Engineer: The target is a carrier domain-containing protein from Eubacterium: MNERITQCVLGAHNRILAEKHIEKESSIDMEIRPRNGITSESIVTLLLDIEDELDIDLDEYLPEIRKCRTIGQLIEIVEMACKK

The starting antibody Fv, numbered sequentially along each chain, is: VH: EVQLVESGAEVKKPGASVKVSCKASGYDIDSHLLTWVRQAPGQGLEWMGWILAIFDVANYAQRLQGRVTMTTDTSTSTAYMELRSLRSDDTAVYYCARTPLRGRSKSKNKKYPWGQGTLVTVSS VL: DIQMTQSPSSLSASVGDRVTITCRASQSIRNYLNWYQQKPGKAPKLLISAATFLRSGVPSRFSGSGSGTDFTLTISSLQPDDFATYYCQQRNIYGSTFGQGTKLEIK

Here is the predicted structure of the unmutated complex.
Amino acid sequence: MNERITQCVLGAHNRILAEKHIEKESSIDMEIRPRNGITSESIVTLLLDIEDELDIDLDEYLPEIRKCRTIGQLIEIVEMACKK
Amino acid sequence: EVQLVESGAEVKKPGASVKVSCKASGYDIDSHLLTWVRQAPGQGLEWMGWILAIFDVANYAQRLQGRVTMTTDTSTSTAYMELRSLRSDDTAVYYCARTPLRGRSKSKNKKYPWGQGTLVTVSS
Amino acid sequence: DIQMTQSPSSLSASVGDRVTITCRASQSIRNYLNWYQQKPGKAPKLLISAATFLRSGVPSRFSGSGSGTDFTLTISSLQPDDFATYYCQQRNIYGSTFGQGTKLEIK
């Protein structure tokens, strides 16, 4: 798992957690659920922050991203997008 | 080929509702941002809102909150924009468009078409 | 709402001219800015996304620059097909607005 990509995704998620005042730290095992700050609206914010930092386009991967259950699974999808 | 085809022109009275359809072909309508824009005669473009159906999220222009609803029907690959409580200043050409989230790819498969536009005339 | 102000509102130019159209946002929008071209009776066409990203099929004489609040669309050598109205659009997750448009006419 690429360290730069991992820190980008964890960082983007941690900013959402902080904004929503959720006292948790993002991790690879953390679930993509509303109790972890990720909702229909904040998932879009998360993806845009990742696209901005990594200068990539995630549009093609939205079906796979929708199926992700954990942050680690999202990181894997982002790694595939970076290789293109 | 990626295309968007809208429903035909409509004439409505004030207080009525209109529902414009936008049929997509060549791509999965739910997995991409779909934007609605209108243009009153002789005027500039006015953003109405967007829908990203795969995440069940839509955002509407503040001026239209409470009057507009955007939906998709995956089985027919069709998006809908419903505008309620019509007024004469809602007379416009209504466009649907596939628009990028952020968008930087130059891929031939990443096309951002607009529908041909639907004239809605609101008059008493 | 974020307001988008285009300048100029209209201009006349000759084939071969370098044309510059500007767009100013009322607050920072990073690079979430699109440029559109619209000809009479036609739907708008996306030229540039993310402030600088030229779309496939758009001639290389078009370029975009800027970030934050000040953005520019440049046509390096104007062609007859380029006479149209141009719109900037800011896009963020909470909403979008268009500039009022810049009409580019043949001199």
């Amino acid at each position: 798992m690429n360290e730069r990509i991992t820190q980008c995704v964890l960082g983007a998620h941690n900013r959402i957690l902080a904004e929503k005042h959720i006292e948790k730290e993002s991790s690879i095992d953390m679930e993509i659920r509303p109790r972890n700050g990720i909702t229909s609206e904040s998932i879009v914010t998360l993806l845009l922050d990742i696209e901005d930092e990594l200068d990539i386009d995630l549009d093609e991967y939205l079906p796979e991203i929708r199926k992700c259950r954990t942050i680690g699974q999202l990181i894997e999808i982002v790694e595939m997008a970076c290789k293109k | 080929e990626v295309q968007l085809v809208e429903s035909g022109a409509e004439v409505k009275k004030p207080g009525a509702s209109v529902k414009v359809s936008c049929k997509a072909s060549g791509y999965d309508i739910d997995s991409h941002l779909l934007t609605w824009v209108r243009q009153a005669p002789g005027q500039g473009l006015e953003w109405m809102g967007w829908i990203l159906a795969i995440f069940d999220v839509a955002n509407y222009a503040q001026r239209l909150q409470g009057r507009v609803t955007m939906t998709t029907d995956t089985s027919t690959s069709t998006a809908y924009m419903e505008l309620r409580s019509l007024r004469s200043d809602d007379t416009a050409v209504y466009y649907c468009a596939r628009t990028p989230l952020r968008g930087r790819s130059k891929s031939k498969n990443k096309k951002y078409p607009w529908g041909q536009g639907t004239l809605v005339t609101v008059s008493s | 709402d974020i307001q988008m102000t285009q300048s100029p509102s209209s201009l006349s130019a000759s084939v071969g001219d370098r044309v510059t159209i500007t767009c100013r946002a009322s607050q920072s929008i990073r690079n979430y800015l699109n440029w559109y071209q619209q000809k009479p009776g036609k739907a708008p066409k996306l030229l540039i996304s993310a402030a600088t990203f030229l779309r496939s099929g758009v001639p290389s004489r078009f370029s975009g620059s800027g970030s934050g609040t000040d953005f520019t669309l440049t046509i390096s050598s104007l062609q007859p097909d380029d006479f149209a109205t141009y719109y900037c659009q800011q896009r963020n997750i909470y909403g979008s607005t268009f500039g009022q448009g810049t009409k580019l006419e043949i001199k």

Analyst: All structures and binding outcomes here are computed predictions, not assay measurements.

Engineer: What do VH L34N, R104S and K106R do? Only Arg104 has a steady contact, a salt bridge to target Asp55.

Analyst: Computed binding goes up, and this becomes the parent. VH Ser104 hydrogen-bonds to target Asp57, and VH Arg106 to target Cys82's backbone, while VH Asn34 makes no steady contact. CDR-H3 may fit this acidic loop better, though no substitution is isolated.

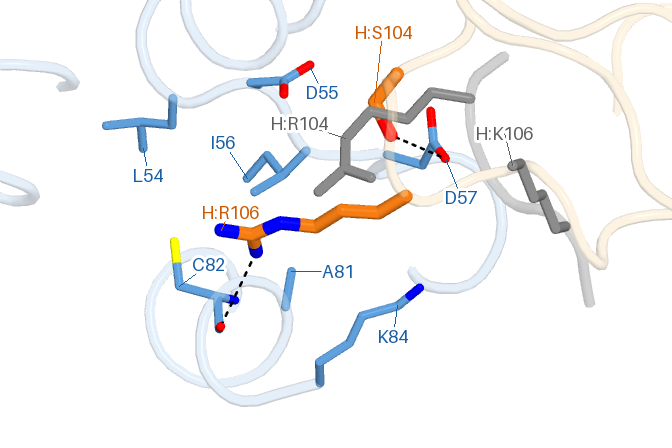
VH R104S and K106R near target Asp55, Asp57 and Cys82, with old side chains gray, new ones orange and target residues blue. These views use one predicted model apiece and draw its polar contacts as dashes; the discussion ignores those that don't recur across predictions.

Engineer: And VH I54M, F55L and S107N? Ile54 lies against target Leu62, Pro63 and Arg66, Phe55 against Ile43, Leu47, Leu62 and Arg66, and Ser107 grazes Asp57.

Analyst: Computed binding goes down sharply. VH Met54 loses a backbone hydrogen bond to target Arg66, and VH Leu55 only skims the hydrophobic patch, probably too small to replace the ring.

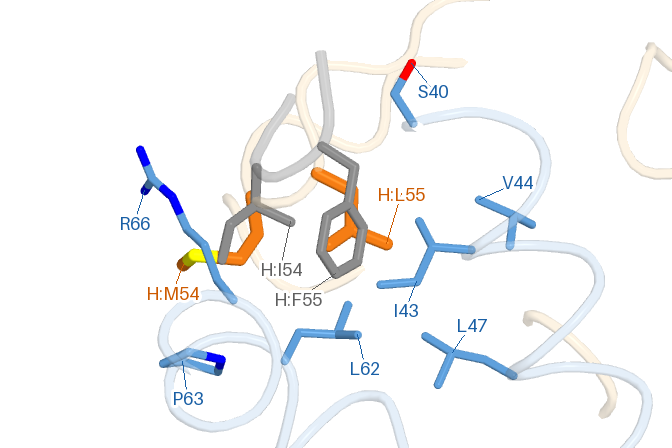
VH F55L and I54M near target Ile43, Leu47, Leu62 and Arg66.

Engineer: What about VH S31R and R102K? Ser31 touches target Pro63, and Arg102 forms salt bridges with Asp52 and Asp55.

Analyst: They are expected to hurt badly. VH Arg31 adds a hydrogen bond to target Glu60's backbone, but VH Lys102 bridges only to Asp52. Arginine's broad guanidinium may span neighboring carboxylates better.

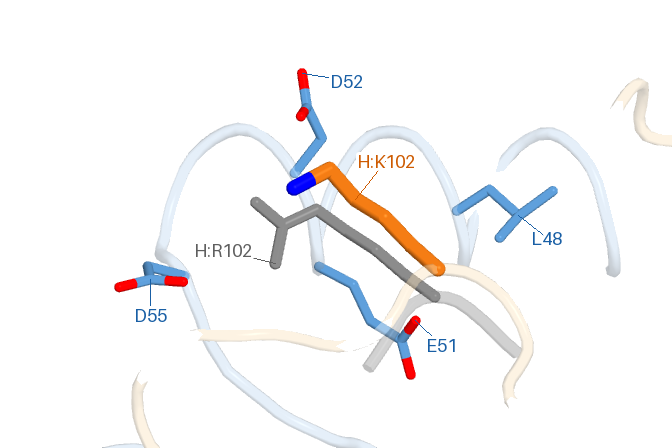
VH R102K near target Glu51, Asp52 and Asp55.

Engineer: VH I54D and P100N? Ile54 covers target Leu62 and Pro63, while Pro100 brushes Asp59.

Analyst: The pair is predicted to be very harmful. VH Asp54 retains target Arg66 but leaves Leu62 and Pro63, nonpolar surfaces that likely disfavor a carboxylate. Losing proline may also loosen CDR-H3.

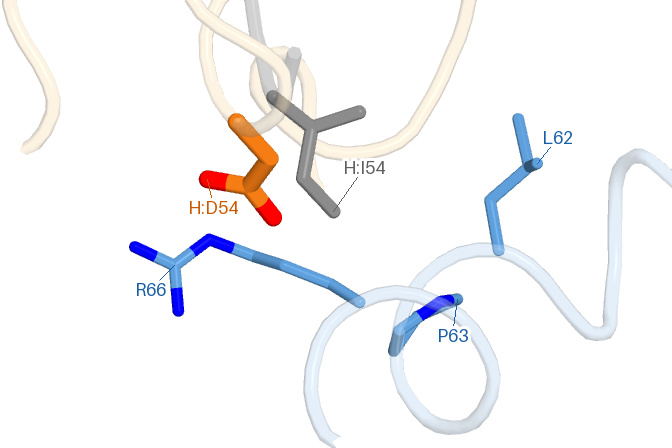
VH I54D near target Leu62, Pro63 and Arg66.

Engineer: How about VH R106S with VL Y32W? Arg106 hydrogen-bonds to target Cys82's backbone, and Tyr32 to Asp52.

Analyst: Together they are predicted to be harmless, without displacing the parent. VL Trp32 keeps its bond and reaches target Leu48, while VH Ser106 loses Cys82. The effects could be small or cancel.

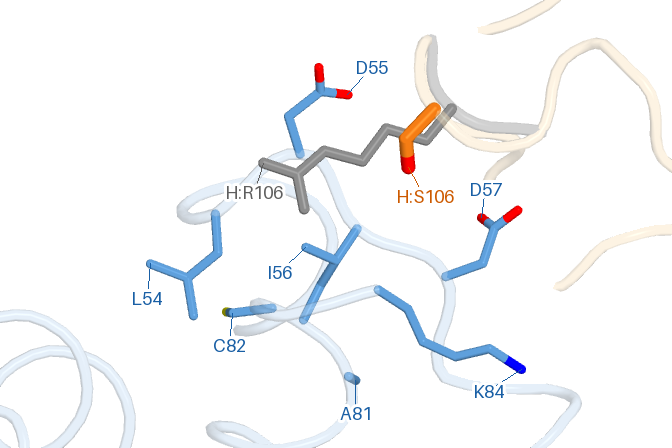
VH R106S near target Asp55, Asp57 and Cys82.

Engineer: And VH G103F with VL Y32F? Gly103 grazes target Asp57, and Tyr32 both touches and hydrogen-bonds to Asp52.

Analyst: Computed binding holds about level, so the parent stays. VH Phe103 finds no steady partner. VL Phe32 rests on target Asp52 without the hydrogen bond, suggesting that the hydroxyl is dispensable.

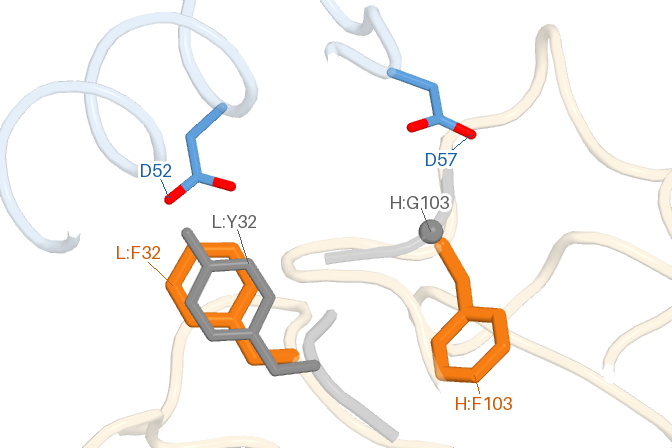
VL Y32F and VH G103F near target Asp52 and Asp57.

Engineer: What of VH S31W, R98K and L101N? Ser31 meets target Pro63, Leu101 meets Glu51, and Arg98 has no stable contact.

Analyst: Computed binding goes down steeply. The placement of the antibody becomes uncertain, so contacts cannot explain the drop.

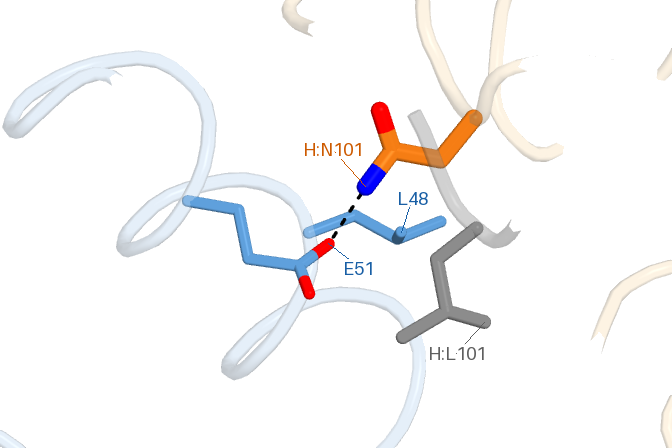
VH L101N near target Leu48 and Glu51.

Engineer: VH I54T, D56T and L101M? Ile54 contacts target Leu62, Pro63 and Arg66, Asp56 skims Ser40, and Leu101 touches Glu51.

Analyst: This candidate is expected to hurt considerably. VH Met101 reaches target Leu48 and Asp59, but VH Thr54 loses Pro63 and the backbone bond to Arg66. Threonine may be too small and polar here.

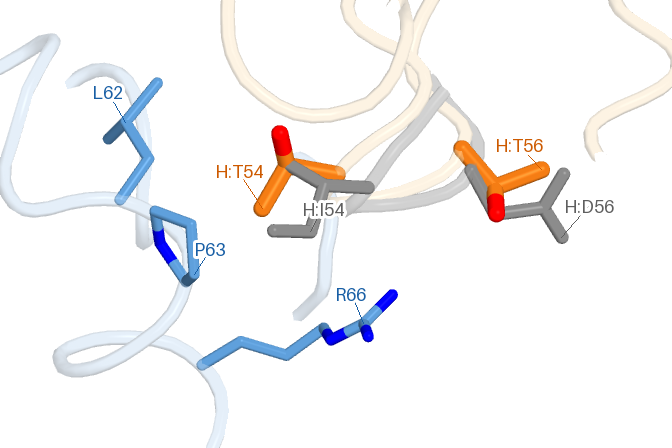
VH I54T and D56T near target Leu62, Pro63 and Arg66.

Engineer: And VH I54V, S105K and K110V? Ile54 sits on that same patch, Ser105 hydrogen-bonds to target Asp55, and Lys110 pairs with Asp57, Asp59 and Glu60.

Analyst: Computed binding goes down. VH Val54 loses target Leu62 and Pro63, VH Lys105 drops the hydrogen bonding, and VH Val110 cannot form salt bridges. Any of these losses could contribute.

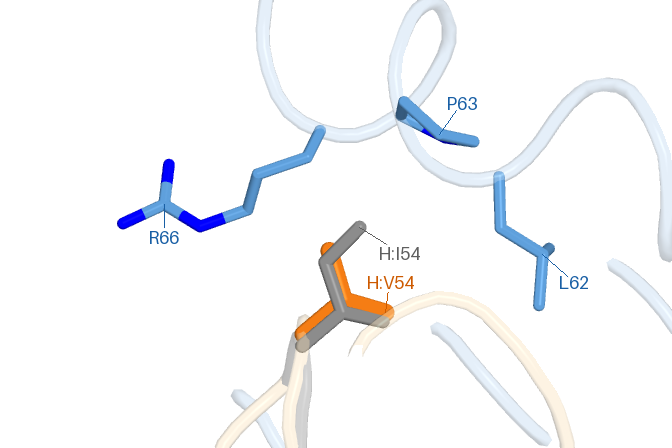
VH I54V near target Leu62, Pro63 and Arg66.

Engineer: What happens with VH F55P and K110N? Phe55 covers the target's hydrophobic patch and bonds to Ser40 through its backbone, while Lys110 faces the acidic stretch.

Analyst: They are predicted to be severely harmful. Neither new residue holds a contact, the antibody shifts, and VH Ile54 loses its grip. Proline lacks both the aromatic ring and a backbone NH, plausibly unseating CDR-H2.

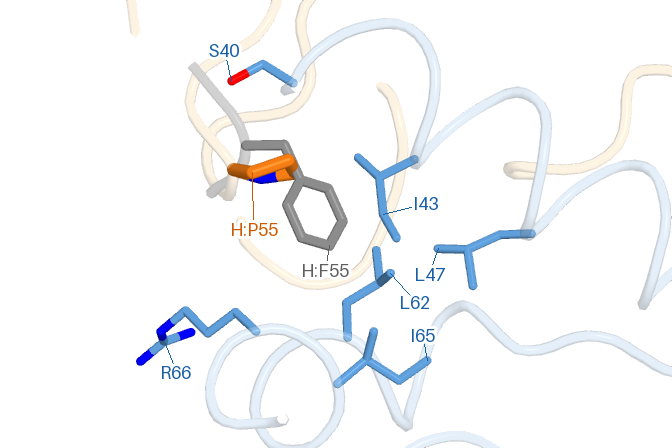
VH F55P near target Ser40, Ile43, Leu47 and Leu62.

Engineer: VH S31T, R102K and R106H? The parent's residues contact target Pro63, Glu51/Asp52/Asp55 and Cys82, respectively.

Analyst: These are expected to hurt. VH Thr31 keeps Pro63, and VH His106 bonds to target Asp55's backbone. VH Lys102 again misses the Asp55 salt bridge, strengthening the case for arginine without isolating it.

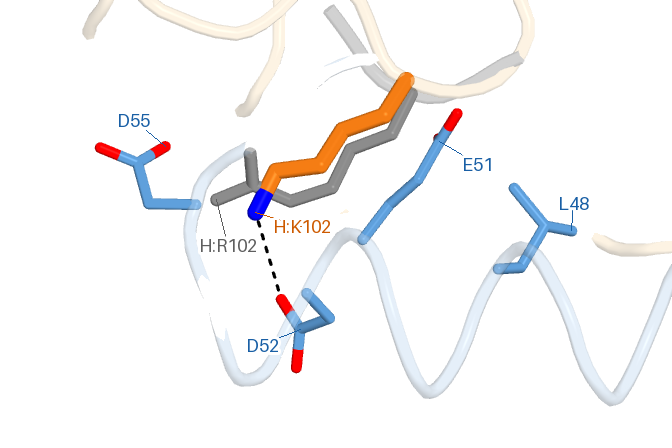
VH R102K beside target Glu51, Asp52 and Asp55.

Engineer: How do VH F55W, L101I and S107R fare? Phe55 lies on target Ile43, Leu47, Leu62 and Arg66, Leu101 on Glu51, and Ser107 near Asp57.

Analyst: Computed binding goes far down, although VH Trp55 and Ile101 gain contacts. VH Arg107 approaches target Lys84, a like charge, and VH Ile54 loses target Leu62. Repulsion or crowding may outweigh the gains.

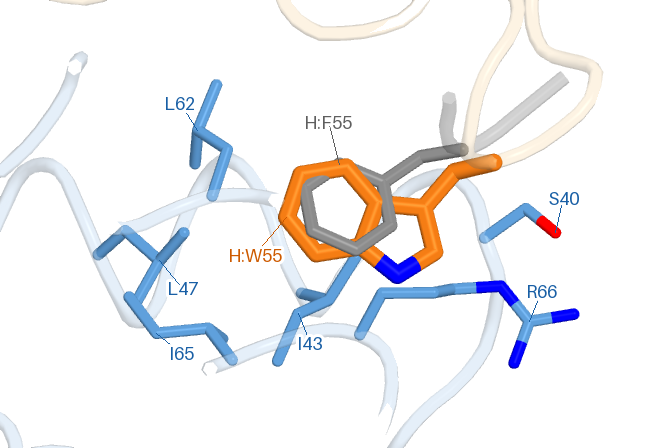
VH F55W near target Ile43, Leu47, Leu62 and Ile65.

Engineer: And VH S31G with I54L? Both old residues touch target Pro63, and Ile54 also touches Leu62 and Arg66.

Analyst: That is predicted to be harmful. VH Leu54 preserves its contacts, but VH Gly31 leaves target Pro63 and VH Phe55 leaves Leu47. Even an isomer might disturb its neighbor, though glycine could equally be responsible.

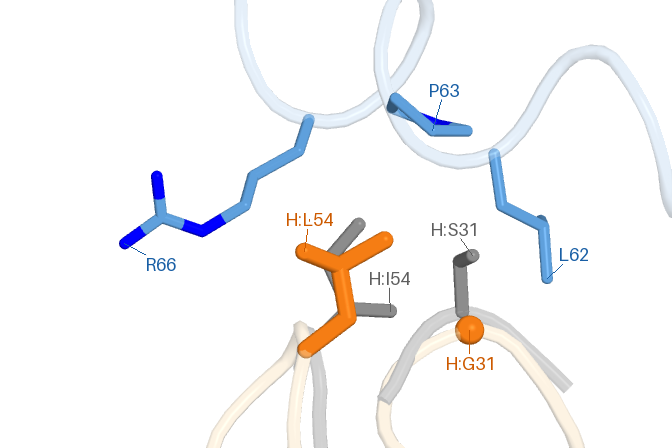
VH I54L and S31G near target Leu62, Pro63 and Arg66.

Engineer: VH I54F and L101G? Ile54 rests on target Leu62, Pro63 and Arg66, and Leu101 on Glu51.

Analyst: They are expected to hurt greatly. No reliable binding arrangement emerges, so blaming the added bulk or the lost side chain would be guesswork.

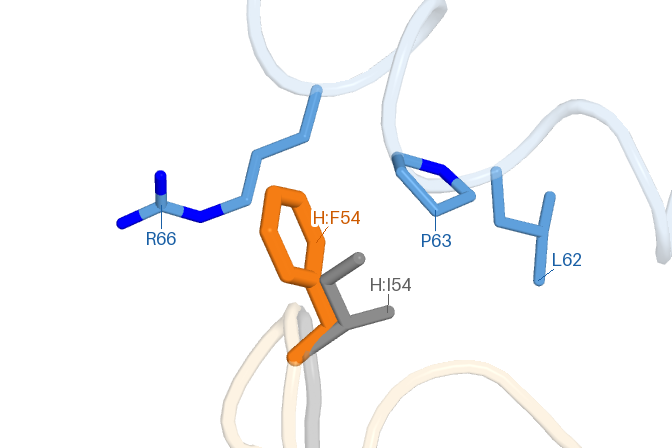
VH I54F laid onto the parent's pose, near target Leu62, Pro63 and Arg66.

Engineer: What about VH L101V with VL Y32W? Leu101 touches target Glu51, and Tyr32 bonds to Asp52.

Analyst: Computed binding goes down markedly. Both new residues touch target Leu48, while hydrogen bonds from VH Arg102, VH Tyr112 and VL Tyr94 disappear. VL Y32W was tolerated earlier, so suspicion falls on valine, whose branching might distort CDR-H3.

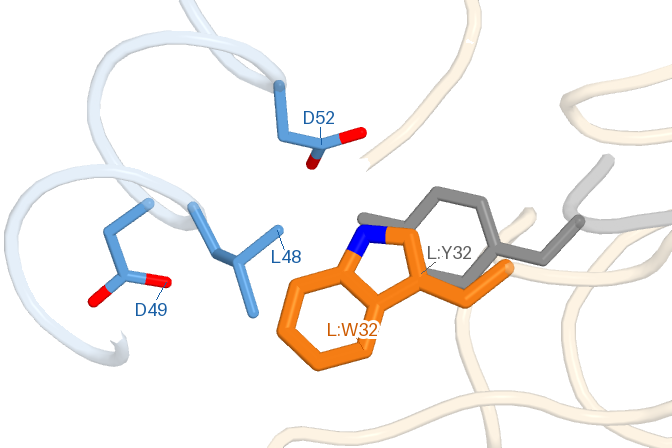
VL Y32W near target Leu48, Asp49 and Asp52.

Engineer: And VH S104N with VL R30K? Ser104 contacts target Asp55 and Ile56 and hydrogen-bonds to Asp57, while Arg30 forms a salt bridge with Asp52.

Analyst: They are expected to help, and this candidate becomes the parent. Both new residues merely graze target Asp52. However, VH Arg98 now pairs with target Glu60, and VH Leu101 trades Glu51 for Leu48 and a backbone bond to Asp59. The benefit probably comes indirectly, through CDR-H3 resettling.

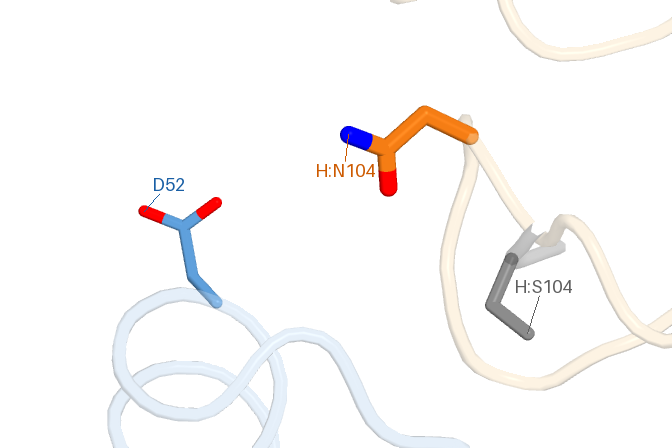
VH S104N near target Asp52, with the old binder laid onto the new pose.

Engineer: What do VH P100L, VH R106S and VL I93L do? Pro100 brushes target Asp59, Arg106 now pairs with Asp55, and Ile93 touches Val44 and Leu48.

Analyst: Computed binding goes down. VL Leu93 loses target Val44, and the salt bridges of VH positions 98 and 106 vanish. Arg106 may matter more in this arrangement, but the other substitutions confound that.

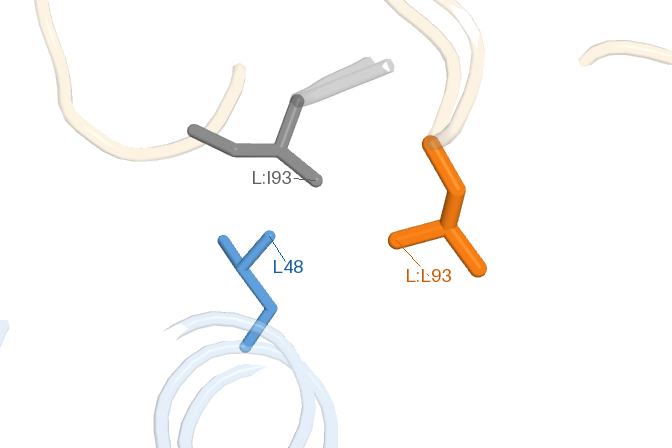
VL I93L near target Leu48, with the old binder laid onto the new pose.

Engineer: Which candidate is best overall?

Analyst: The one carrying VH L34N, R104N and K106R with VL R30K, whose predicted interface is confident: VH: EVQLVESGAEVKKPGASVKVSCKASGYDIDSHLNTWVRQAPGQGLEWMGWILAIFDVANYAQRLQGRVTMTTDTSTSTAYMELRSLRSDDTAVYYCARTPLRGNSRSKNKKYPWGQGTLVTVSS VL: DIQMTQSPSSLSASVGDRVTITCRASQSIKNYLNWYQQKPGKAPKLLISAATFLRSGVPSRFSGSGSGTDFTLTISSLQPDDFATYYCQQRNIYGSTFGQGTKLEIK

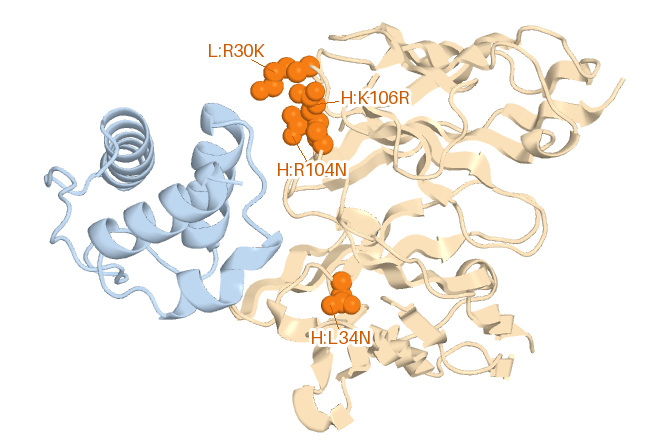
The final complex, with the target pale blue, the binder pale orange and side chains differing from the start as orange spheres.

Engineer: So what does this target want?

Analyst: The predictions favor nonpolar side chains on its helices: VH Ile54 and Phe55 over target Ile43, Leu47, Leu62, Pro63 and Arg66, with VH Leu101 and VL Ile93 on Leu48. Its acidic stretch favors arginine, with VH Arg102 and Arg106 at target Asp55, Arg102 also at Asp57, and VH Arg98 at Glu60. Small VH Ser31 suits target Pro63, while VL position 32 can accommodate different aromatics beside Asp52.

They argue against replacing VH Ile54, Phe55 or Leu101, even conservatively, against lysine at VH 102, and perhaps against positive charge near target Lys84. Substitutions always came in groups, so these preferences are inferences, and extra contacts alone do not guarantee better computed binding.